# Tuning a nanobody against a DUF3127 protein

The target is a DUF3127 domain-containing protein from Flavobacteriales, and the sequence used may be just one domain of it.

Target sequence: MKNLEATGTIVRVLETEVRGENQFKTRKVHLKTEEEYPQTIELQFTQGNVTLLDGKKEGDKVKITYNLKGKEYTKDGNPLVFNTLQGWKIEKLA

Starting nanobody: QVQLVESGGGSVQAGGSLRLSCAASGYDDLDISIAWFRQAPGKGDERVAVINLANGIPNYADSVKGRFTISQDNAKNTVYLQMNSLKPEDTALYYCASRDLTFPGGEYDNWGQGTQVTVSS

Here is the predicted structure of the unmutated complex.
């Protein structure tokens, strides 16, 4: 999977979550995309990358570089697929 | 895909020590945990130790606390289980498994084939 990029305006930066017995960290951001029909998308930054969102706020115009991640599992014979956009770089645009 | 290969099993007398290795490959970030499980005769599977590869924070089952230590060497892509003060009840097939931490509620979905540990009286 190649490095994907999204450009837009931050709608909100959520609080850092810590979950599980091994203290996995994640932090989500909602981004309104810059395109003819804007979309609000959710990206997550994990582990040490949660600090990349420090100082970012609603209204900031940014470019986020991310990976599309997915996981499939089966529950009671039914397949389930979860997707996330996992950011690893964020740049505030001038 | 994550691939896991165990080694280091064998026979030892009670009170002895063994170190198990779990060679891991096929992951591109450290948003995973690796755990050691064991299956003893007549018992179900038990997770004895787990480690977050990104932050190194471990957790242990009560049955092994103070005797087993899980650790990692990221340069060698290997997770270790140091087993000290072994007891006959530690006799089991030991195997490692990985879980993707990116998603809450994730399951262990990659499993090694296991290495036998036998502790004699």
């Amino acid at each position: 999977m190649k490095n994907l990029e999204a450009t837009g305006t931050i709608v909100r930066v959520l609080e850092t979550e810590v979950r599980g017995e091994n203290q996995f960290k994640t932090r989500k951001v909602h981004l309104k995309t810059e395109e003819e029909y804007p979309q609000t998308i959710e990206l997550q930054f994990t582990q040490g990358n949660v600090t990349l969102l420090d100082g970012k706020k609603e209204g900031d115009k940014v470019k986020i570089t991310y990976n599309l991640k997915g996981k499939e599992y089966t529950k009671d014979g039914n397949p389930l697929v979860f997707n996330t956009l996992q950011g690893w770089k964020i740049e505030k645009l001038a | 895909q994550v691939q896991l290969v165990e080694s280091g099993g064998g026979s030892v007398q009670a009170g002895g020590s063994l170190r198990l290795s779990c060679a891991a490959s096929g992951y591109d970030d450290l948003d995973i945990s690796i755990a050691w499980f064991r299956q003893a005769p007549g018992k179900g599977d038990e997770r004895v130790a787990v480690i977050n590869l990104a932050n190194g924070i471990p957790n242990y089952a009560d049955s092994v606390k103070g005797r087993f230590t899980i650790s990692q060497d990221n340069a060698k892509n290997t997770v270790y289980l140091q087993m000290n003060s072994l007891k006959p009840e530690d006799t089991a097939l030991y195997y490692c498994a990985s879980r993707d931490l990116t998603f809450p509620g994730g399951e262990y979905d990659n499993w090694g084939q296991g290495t036998q540990v036998t502790v004699s009286s």

The site is mostly strand surface, including the target's R19, F24, Q44, T46, K69, K71, F82 and Q86, with loop residues E21, N22, Q23 and Q47 alongside. Numbering is sequential along each chain, not by an antibody scheme. All structures and outcomes here are computed, not measured.

## Trial 1: I57Y+D100G

The nanobody's I57, in CDR2, rests against the target's N22 and Q23 and hydrogen-bonds to N22 through its backbone. Its D100, in CDR3, touches target K71. Is I57Y+D100G expected to keep, gain or lose binding?

Prediction: Likely to lose much of it, and no reliable pose emerges. Tyrosine may crowd the target loop, or glycine may loosen CDR3.

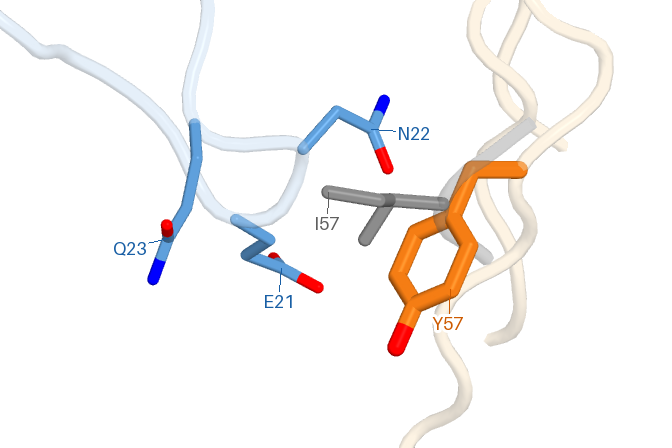
I57Y near target E21, N22 and Q23, with the old side chain gray, the new one orange and target residues blue. These views use one predicted model apiece and draw its polar contacts as dashes; the text counts only contacts that most of the models share.

## Trial 2: V50G+F103S+D109I

Binder V50 touches target E21, and binder D109 forms a salt bridge with target K71. The binder's F103 lies across the target's K69, G70, K71, F82, N83 and T84. Is V50G+F103S+D109I worth synthesizing for tighter binding?

Prediction: No, it probably binds far worse. Its placement is uncertain. Losing a broad aromatic contact, a small nonpolar one and a charge pair could each contribute.

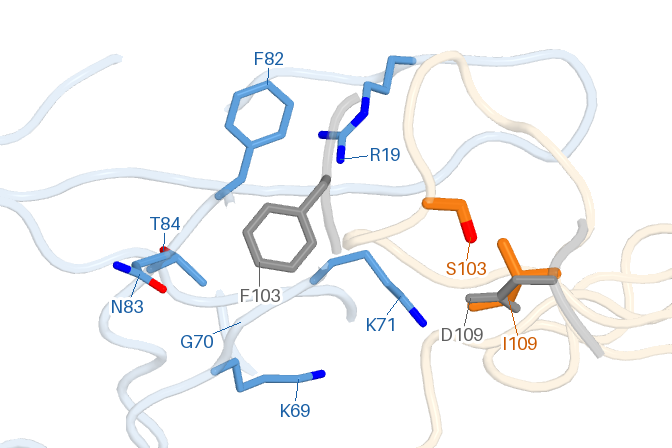
F103S and D109I overlaid on the earlier pose, with target K69, K71 and F82.

## Trial 3: N55L+I57T

Binder N55 hydrogen-bonds to the backbone of target N22 and Q23, the residues binder I57 leans on. True or false: N55L+I57T and the best design so far should bind about equally?

Prediction: False; the variant looks far worse, with no dependable docking. Leucine's side chain cannot hydrogen-bond and threonine offers less nonpolar surface, so both may weaken the hold on this loop.

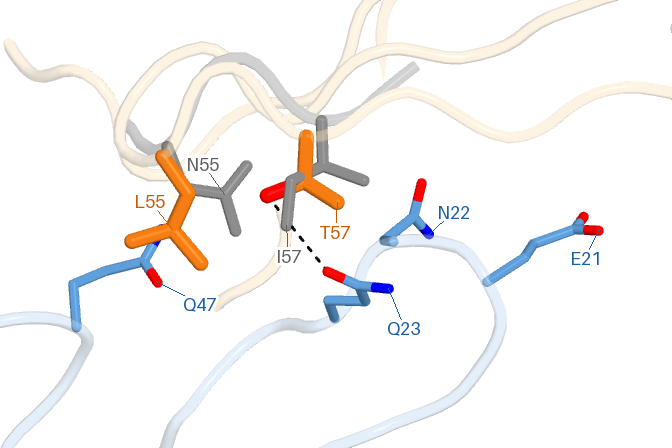
N55L and I57T beside target N22 and Q23.

## Trial 4: A54S+F103L

Binder A54 sits against target Q47, while binder F103 covers the strand surface around target G70 and F82. Is A54S+F103L expected to improve binding, or is it a liability?

Prediction: It's a major liability, leaving the complex poorly defined. Leucine is hydrophobic but may not replace a flat ring on this surface, though the swaps are not tested separately.

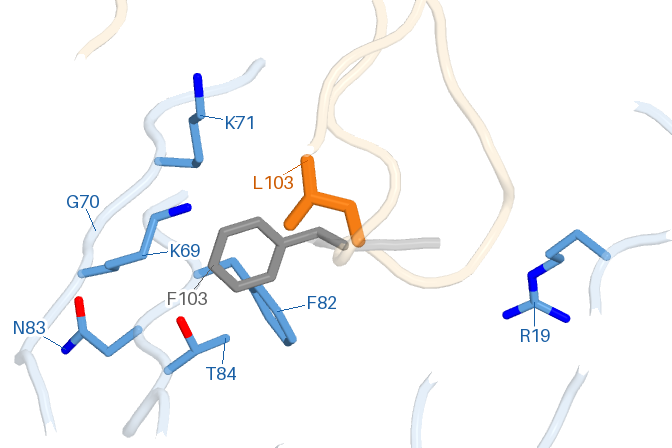
F103L among target K69, G70, K71 and F82.

## Trial 5: D31P+I51V

Binder D31, in CDR1, touches target F24 and hydrogen-bonds to T46, Q47 and Q86. Binder I51 only grazes target N22. Should D31P+I51V keep, gain or lose binding?

Prediction: Likely a large loss, without a trustworthy pose. Proline removes the carboxylate and constrains the backbone, making it the likelier, though unproven, cause.

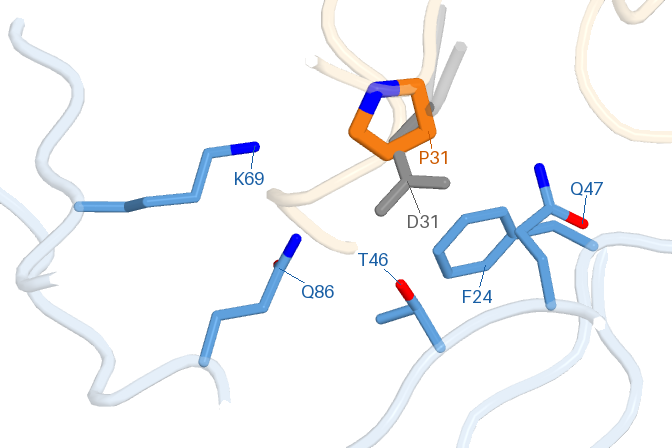
D31P overlaid on the earlier pose, with target F24, T46, Q47 and Q86.

## Trial 6: L30D+P104G+G105D

Binder L30 brushes target Q47, binder P104 rests on target R19, and binder G105 has no lasting contact. Is L30D+P104G+G105D worth making for tighter binding?

Prediction: Probably not; binding looks about unchanged, so the starting design stays. D30 still brushes Q47, G104 only skims R19, and D105 finds no steady partner. Binder T102 also stops nestling against target K69. These contacts appear to matter little here.

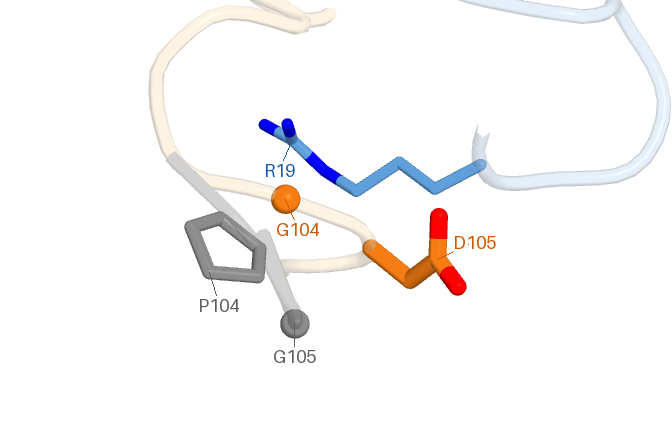
P104G and G105D with target R19.

## Trial 7: N59L+D100S+D109E

Binder N59 touches target E21 and hydrogen-bonds to its backbone. Binder D100 touches target K71, and binder D109 pairs with that lysine's charge. True or false: N59L+D100S+D109E should bind about as well as the best design so far?

Prediction: False; it looks far worse and cannot be placed reliably. Glutamate keeps the charge but reaches farther, while the other swaps remove a hydrogen-bonding amide and an acid. Any could be responsible.

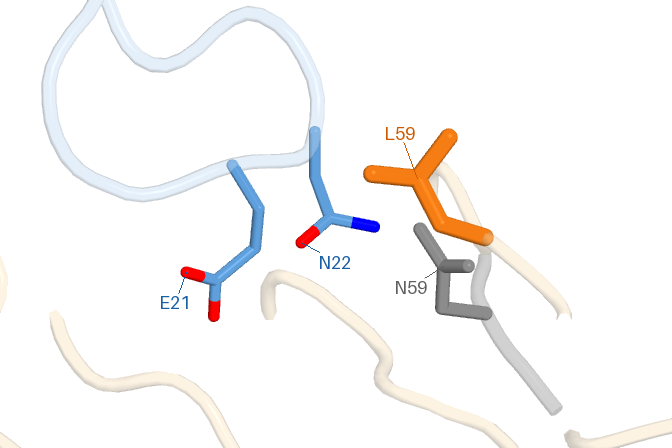
N59L beside target E21 and N22.

## Trial 8: S33A+N52L

Binder S33 has no steady target contact. Binder N52 lies against target N22 and hydrogen-bonds to that residue's backbone and to Q47. Is S33A+N52L likely to help binding, or is it a liability?

Prediction: It improves binding and becomes the best design so far. L52 trades those hydrogen bonds for contact with target F24 while still touching N22; A33 remains without a partner. Binder D28 gains a salt bridge to target K2, and binder T102's backbone bond moves from target R19 to Q44. Binder N59 loses its hydrogen bond to E21. Nonpolar contact with F24 plausibly helps, though A33 may contribute indirectly.

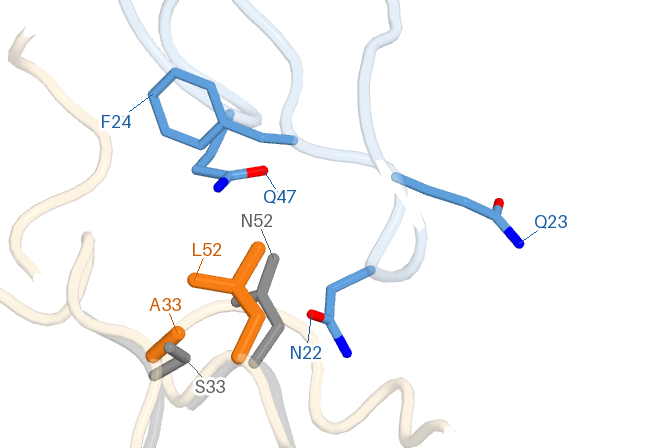
N52L and S33A with target N22, F24 and Q47.

## Trial 9: D31I+L52M

Binder D31 now touches target F24 and T46 and hydrogen-bonds to T46 and Q86. Binder L52 meets target N22 and F24. Is D31I+L52M expected to keep, gain or lose binding?

Prediction: Likely to lose heavily, with no credible pose. Isoleucine cannot supply aspartate's hydrogen bonds, and flexible methionine may fit less snugly than leucine.

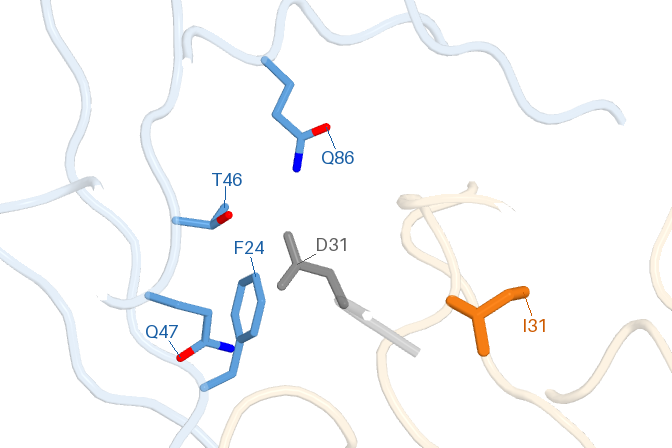
D31I overlaid on the earlier pose, with target F24, T46 and Q86.

## Trial 10: D31S+D109S

Binder D31 engages target F24, T46 and Q86, and binder D109 forms a salt bridge with target K71. Is D31S+D109S worth synthesizing for tighter binding?

Prediction: No, it probably binds worse. S31 keeps F24 and Q86 but loses T46, and S109 has no stable contact. Binder T102 and P104 regain target R19, while the binder's D28 loses target K2 and its V50 loses E21. Serine seems a partial substitute at 31, and the missing K71 charge pair probably adds to the cost.

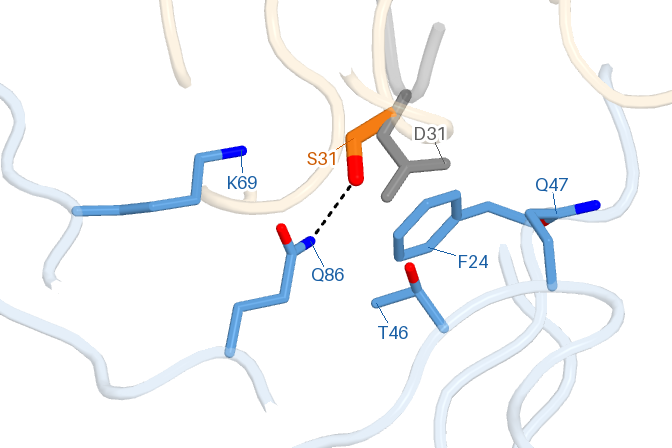
D31S with target F24, T46 and Q86.

## Trial 11: L52H+D100N+L101R

Binder L52 and L101 both touch target F24, with L52 also against N22. Binder D100 now forms a salt bridge with target K69. True or false: L52H+D100N+L101R should roughly match the best design so far?

Prediction: False; it should bind far worse, and its pose is unresolved. The swaps put polar groups around F24, remove an acid and add positive charge near an already basic surface, all plausible penalties.

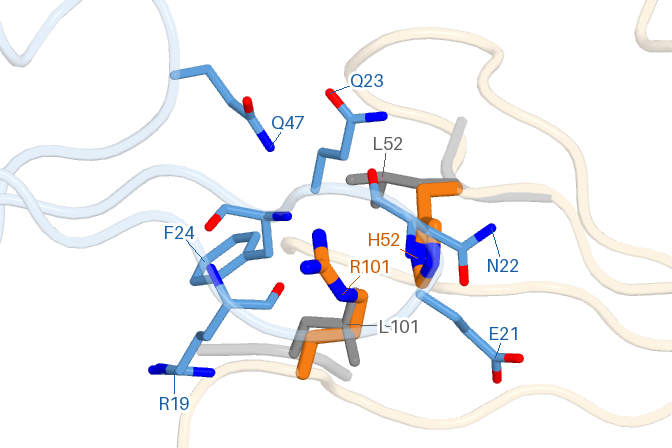
L52H and L101R overlaid on the earlier pose, with target R19, N22 and F24.

## Trial 12: I34V+V50I+T102S

Binder I34 makes no steady contact. Binder V50 touches target E21 and N22, with a backbone hydrogen bond to N22. Binder T102 hydrogen-bonds to target K69 and, through its backbone, to Q44. Is I34V+V50I+T102S expected to improve binding, or is it a liability?

Prediction: It improves binding, and all three swaps carry forward. V34 stays off the interface, I50 touches only E21, and S102 keeps threonine's bonds. Binder D31 gains a salt bridge to target K69, binder L30 settles against Q47, and binder E107's backbone bonds to K71. Some contacts with target K2, Q23 and Q47 fade. The swapped residues' own contacts don't explain the gain; a subtle repositioning may.

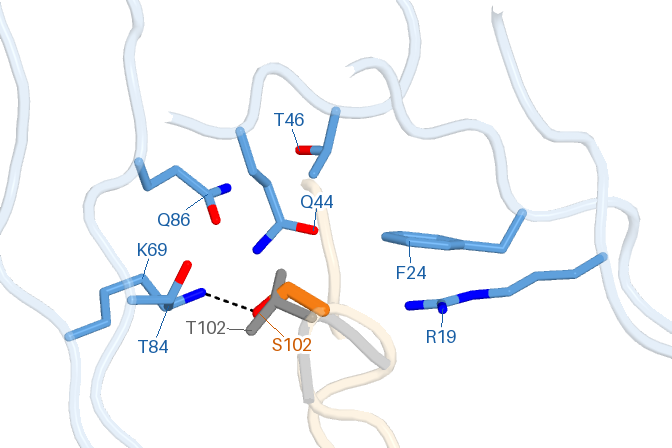
T102S with target Q44, K69 and Q86.

## Trial 13: N55H+F103D

Binder N55 hydrogen-bonds to the backbone of target N22. Binder F103 spans target K69, G70, K71, F82 and T84. Should N55H+F103D keep, gain or lose binding?

Prediction: Likely a severe loss, with no convincing placement. Despite the nearby lysines, aspartate probably cannot replace the ring's broad contact. Histidine may also miss the backbone bond.

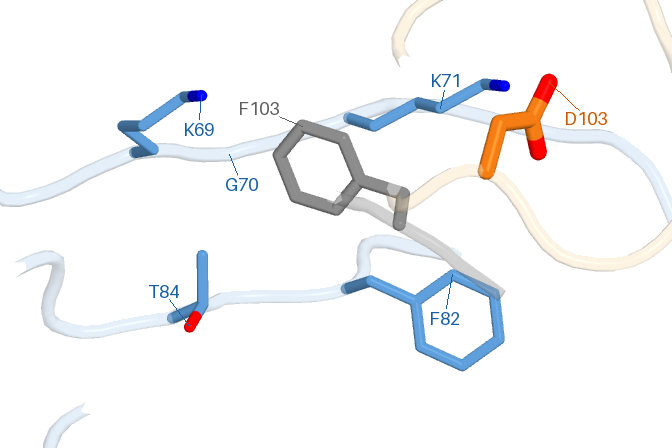
F103D overlaid on the earlier pose, with target K69, G70, K71, F82 and T84.

## Trial 14: L52Y+I57N+L101A

Binder L52 and L101 flank target F24, L52 also meets N22, and binder I57 holds target N22 and Q23. Is L52Y+I57N+L101A worth making for tighter binding?

Prediction: No, it probably binds far worse, and its docking is uncertain. Tyrosine may be too bulky, asparagine too polar at 57, or alanine too short to reach F24.

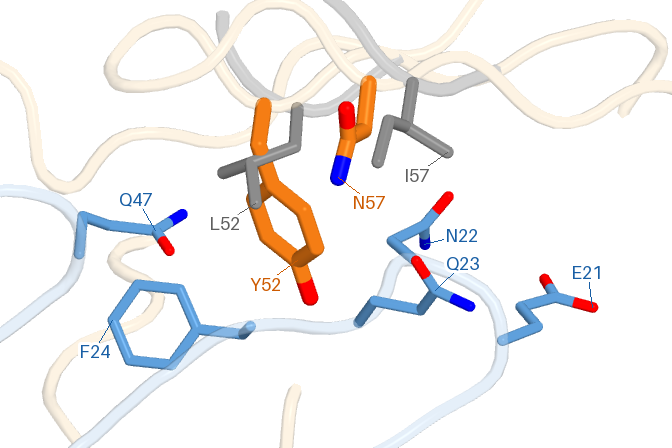
L52Y and I57N with target N22, Q23 and F24.

## Trial 15: I51L+A54S

Binder I51 grazes target N22, and binder A54 now only brushes target Q47. True or false: I51L+A54S and the best design so far should bind about equally?

Prediction: False; the variant should bind better, and both swaps are kept. L51 still grazes N22, while S54 hydrogen-bonds to Q47. That bond is the likeliest benefit, although L51 could contribute. This also suggests that F103L was the trouble in trial 4, albeit on a different background.

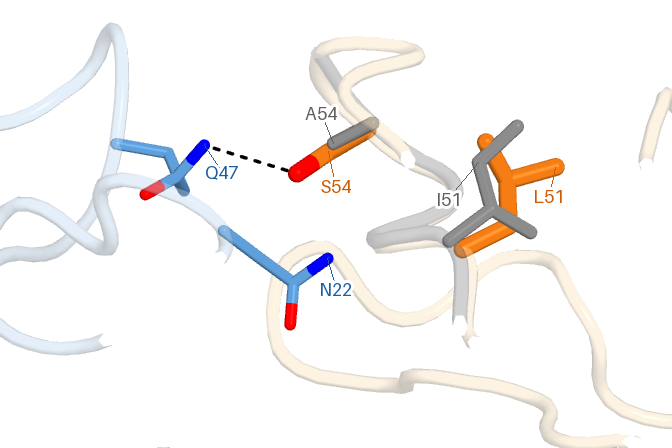
A54S and I51L with target N22 and Q47.

## Trial 16: N59S+S102N

Binder N59 rests against target E21. Binder S102 hydrogen-bonds to target K69 and, by its backbone, to Q44. Is N59S+S102N likely to improve binding, or is it a liability?

Prediction: It's a major liability. S59 adds a hydrogen bond to E21. N102 keeps Q44 and bonds to target Q86, but now merely touches K69. Binder D31 loses its K69 salt bridge and its close fit against T46, while binder D28 pairs with K69 instead. The larger asparagine may disturb this polar network more than the new bonds repay.

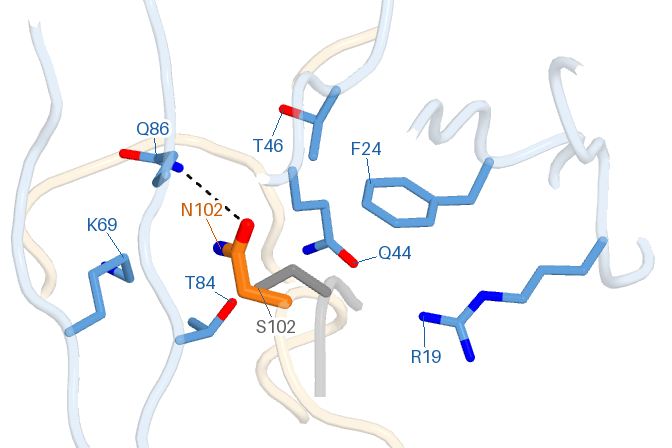
S102N with target Q44, T46, K69 and Q86.

## The best design and what the target wants

The best design comes from trial 15 and carries S33A+I34V+V50I+I51L+N52L+A54S+T102S. It is predicted to bind far better than the start, with a confidently modelled interface.

Final nanobody: QVQLVESGGGSVQAGGSLRLSCAASGYDDLDIAVAWFRQAPGKGDERVAILLLSNGIPNYADSVKGRFTISQDNAKNTVYLQMNSLKPEDTALYYCASRDLSFPGGEYDNWGQGTQVTVSS

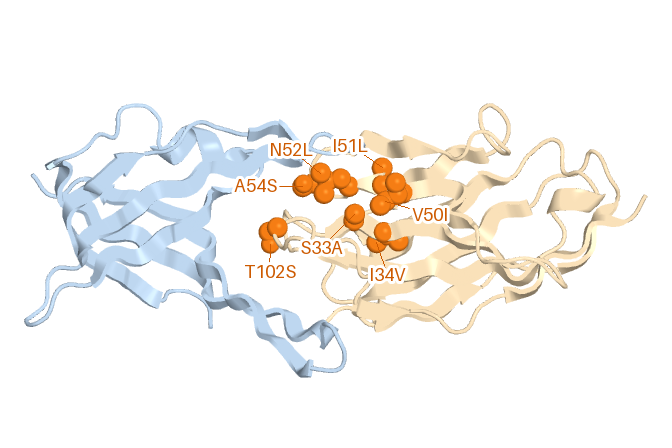
The final complex, with the target pale blue, the binder pale orange and side chains changed from the start as orange spheres.

Every trial combines swaps, so individual preferences are inferences. The predictions favor phenylalanine at binder 103, lying across the target's K69–K71 stretch, F82 and T84. They favor leucines at binder 52 and 101 against target F24, and isoleucines at binder 50 and 57 along the E21–Q23 loop.

Around these nonpolar contacts, they favor aspartates at binder 29, 31 and 100 for target K69, and at 109 for K71, with D31 also bonding to T46 and Q86. Small hydroxyl side chains suit binder 54, facing Q47, and 102, facing K69. Asparagines suit binder 55, at the N22 backbone, and 59, beside E21, while the framework's R47, never varied, pairs with E21.

Binder 30, 104 and 105 appear tolerant, at least in the starting design. The predictions argue against replacing the binder's F103 or D31, stripping the acids that face the target's lysines, enlarging binder 102 to asparagine, or putting polar or bulky residues in place of the leucines around target F24.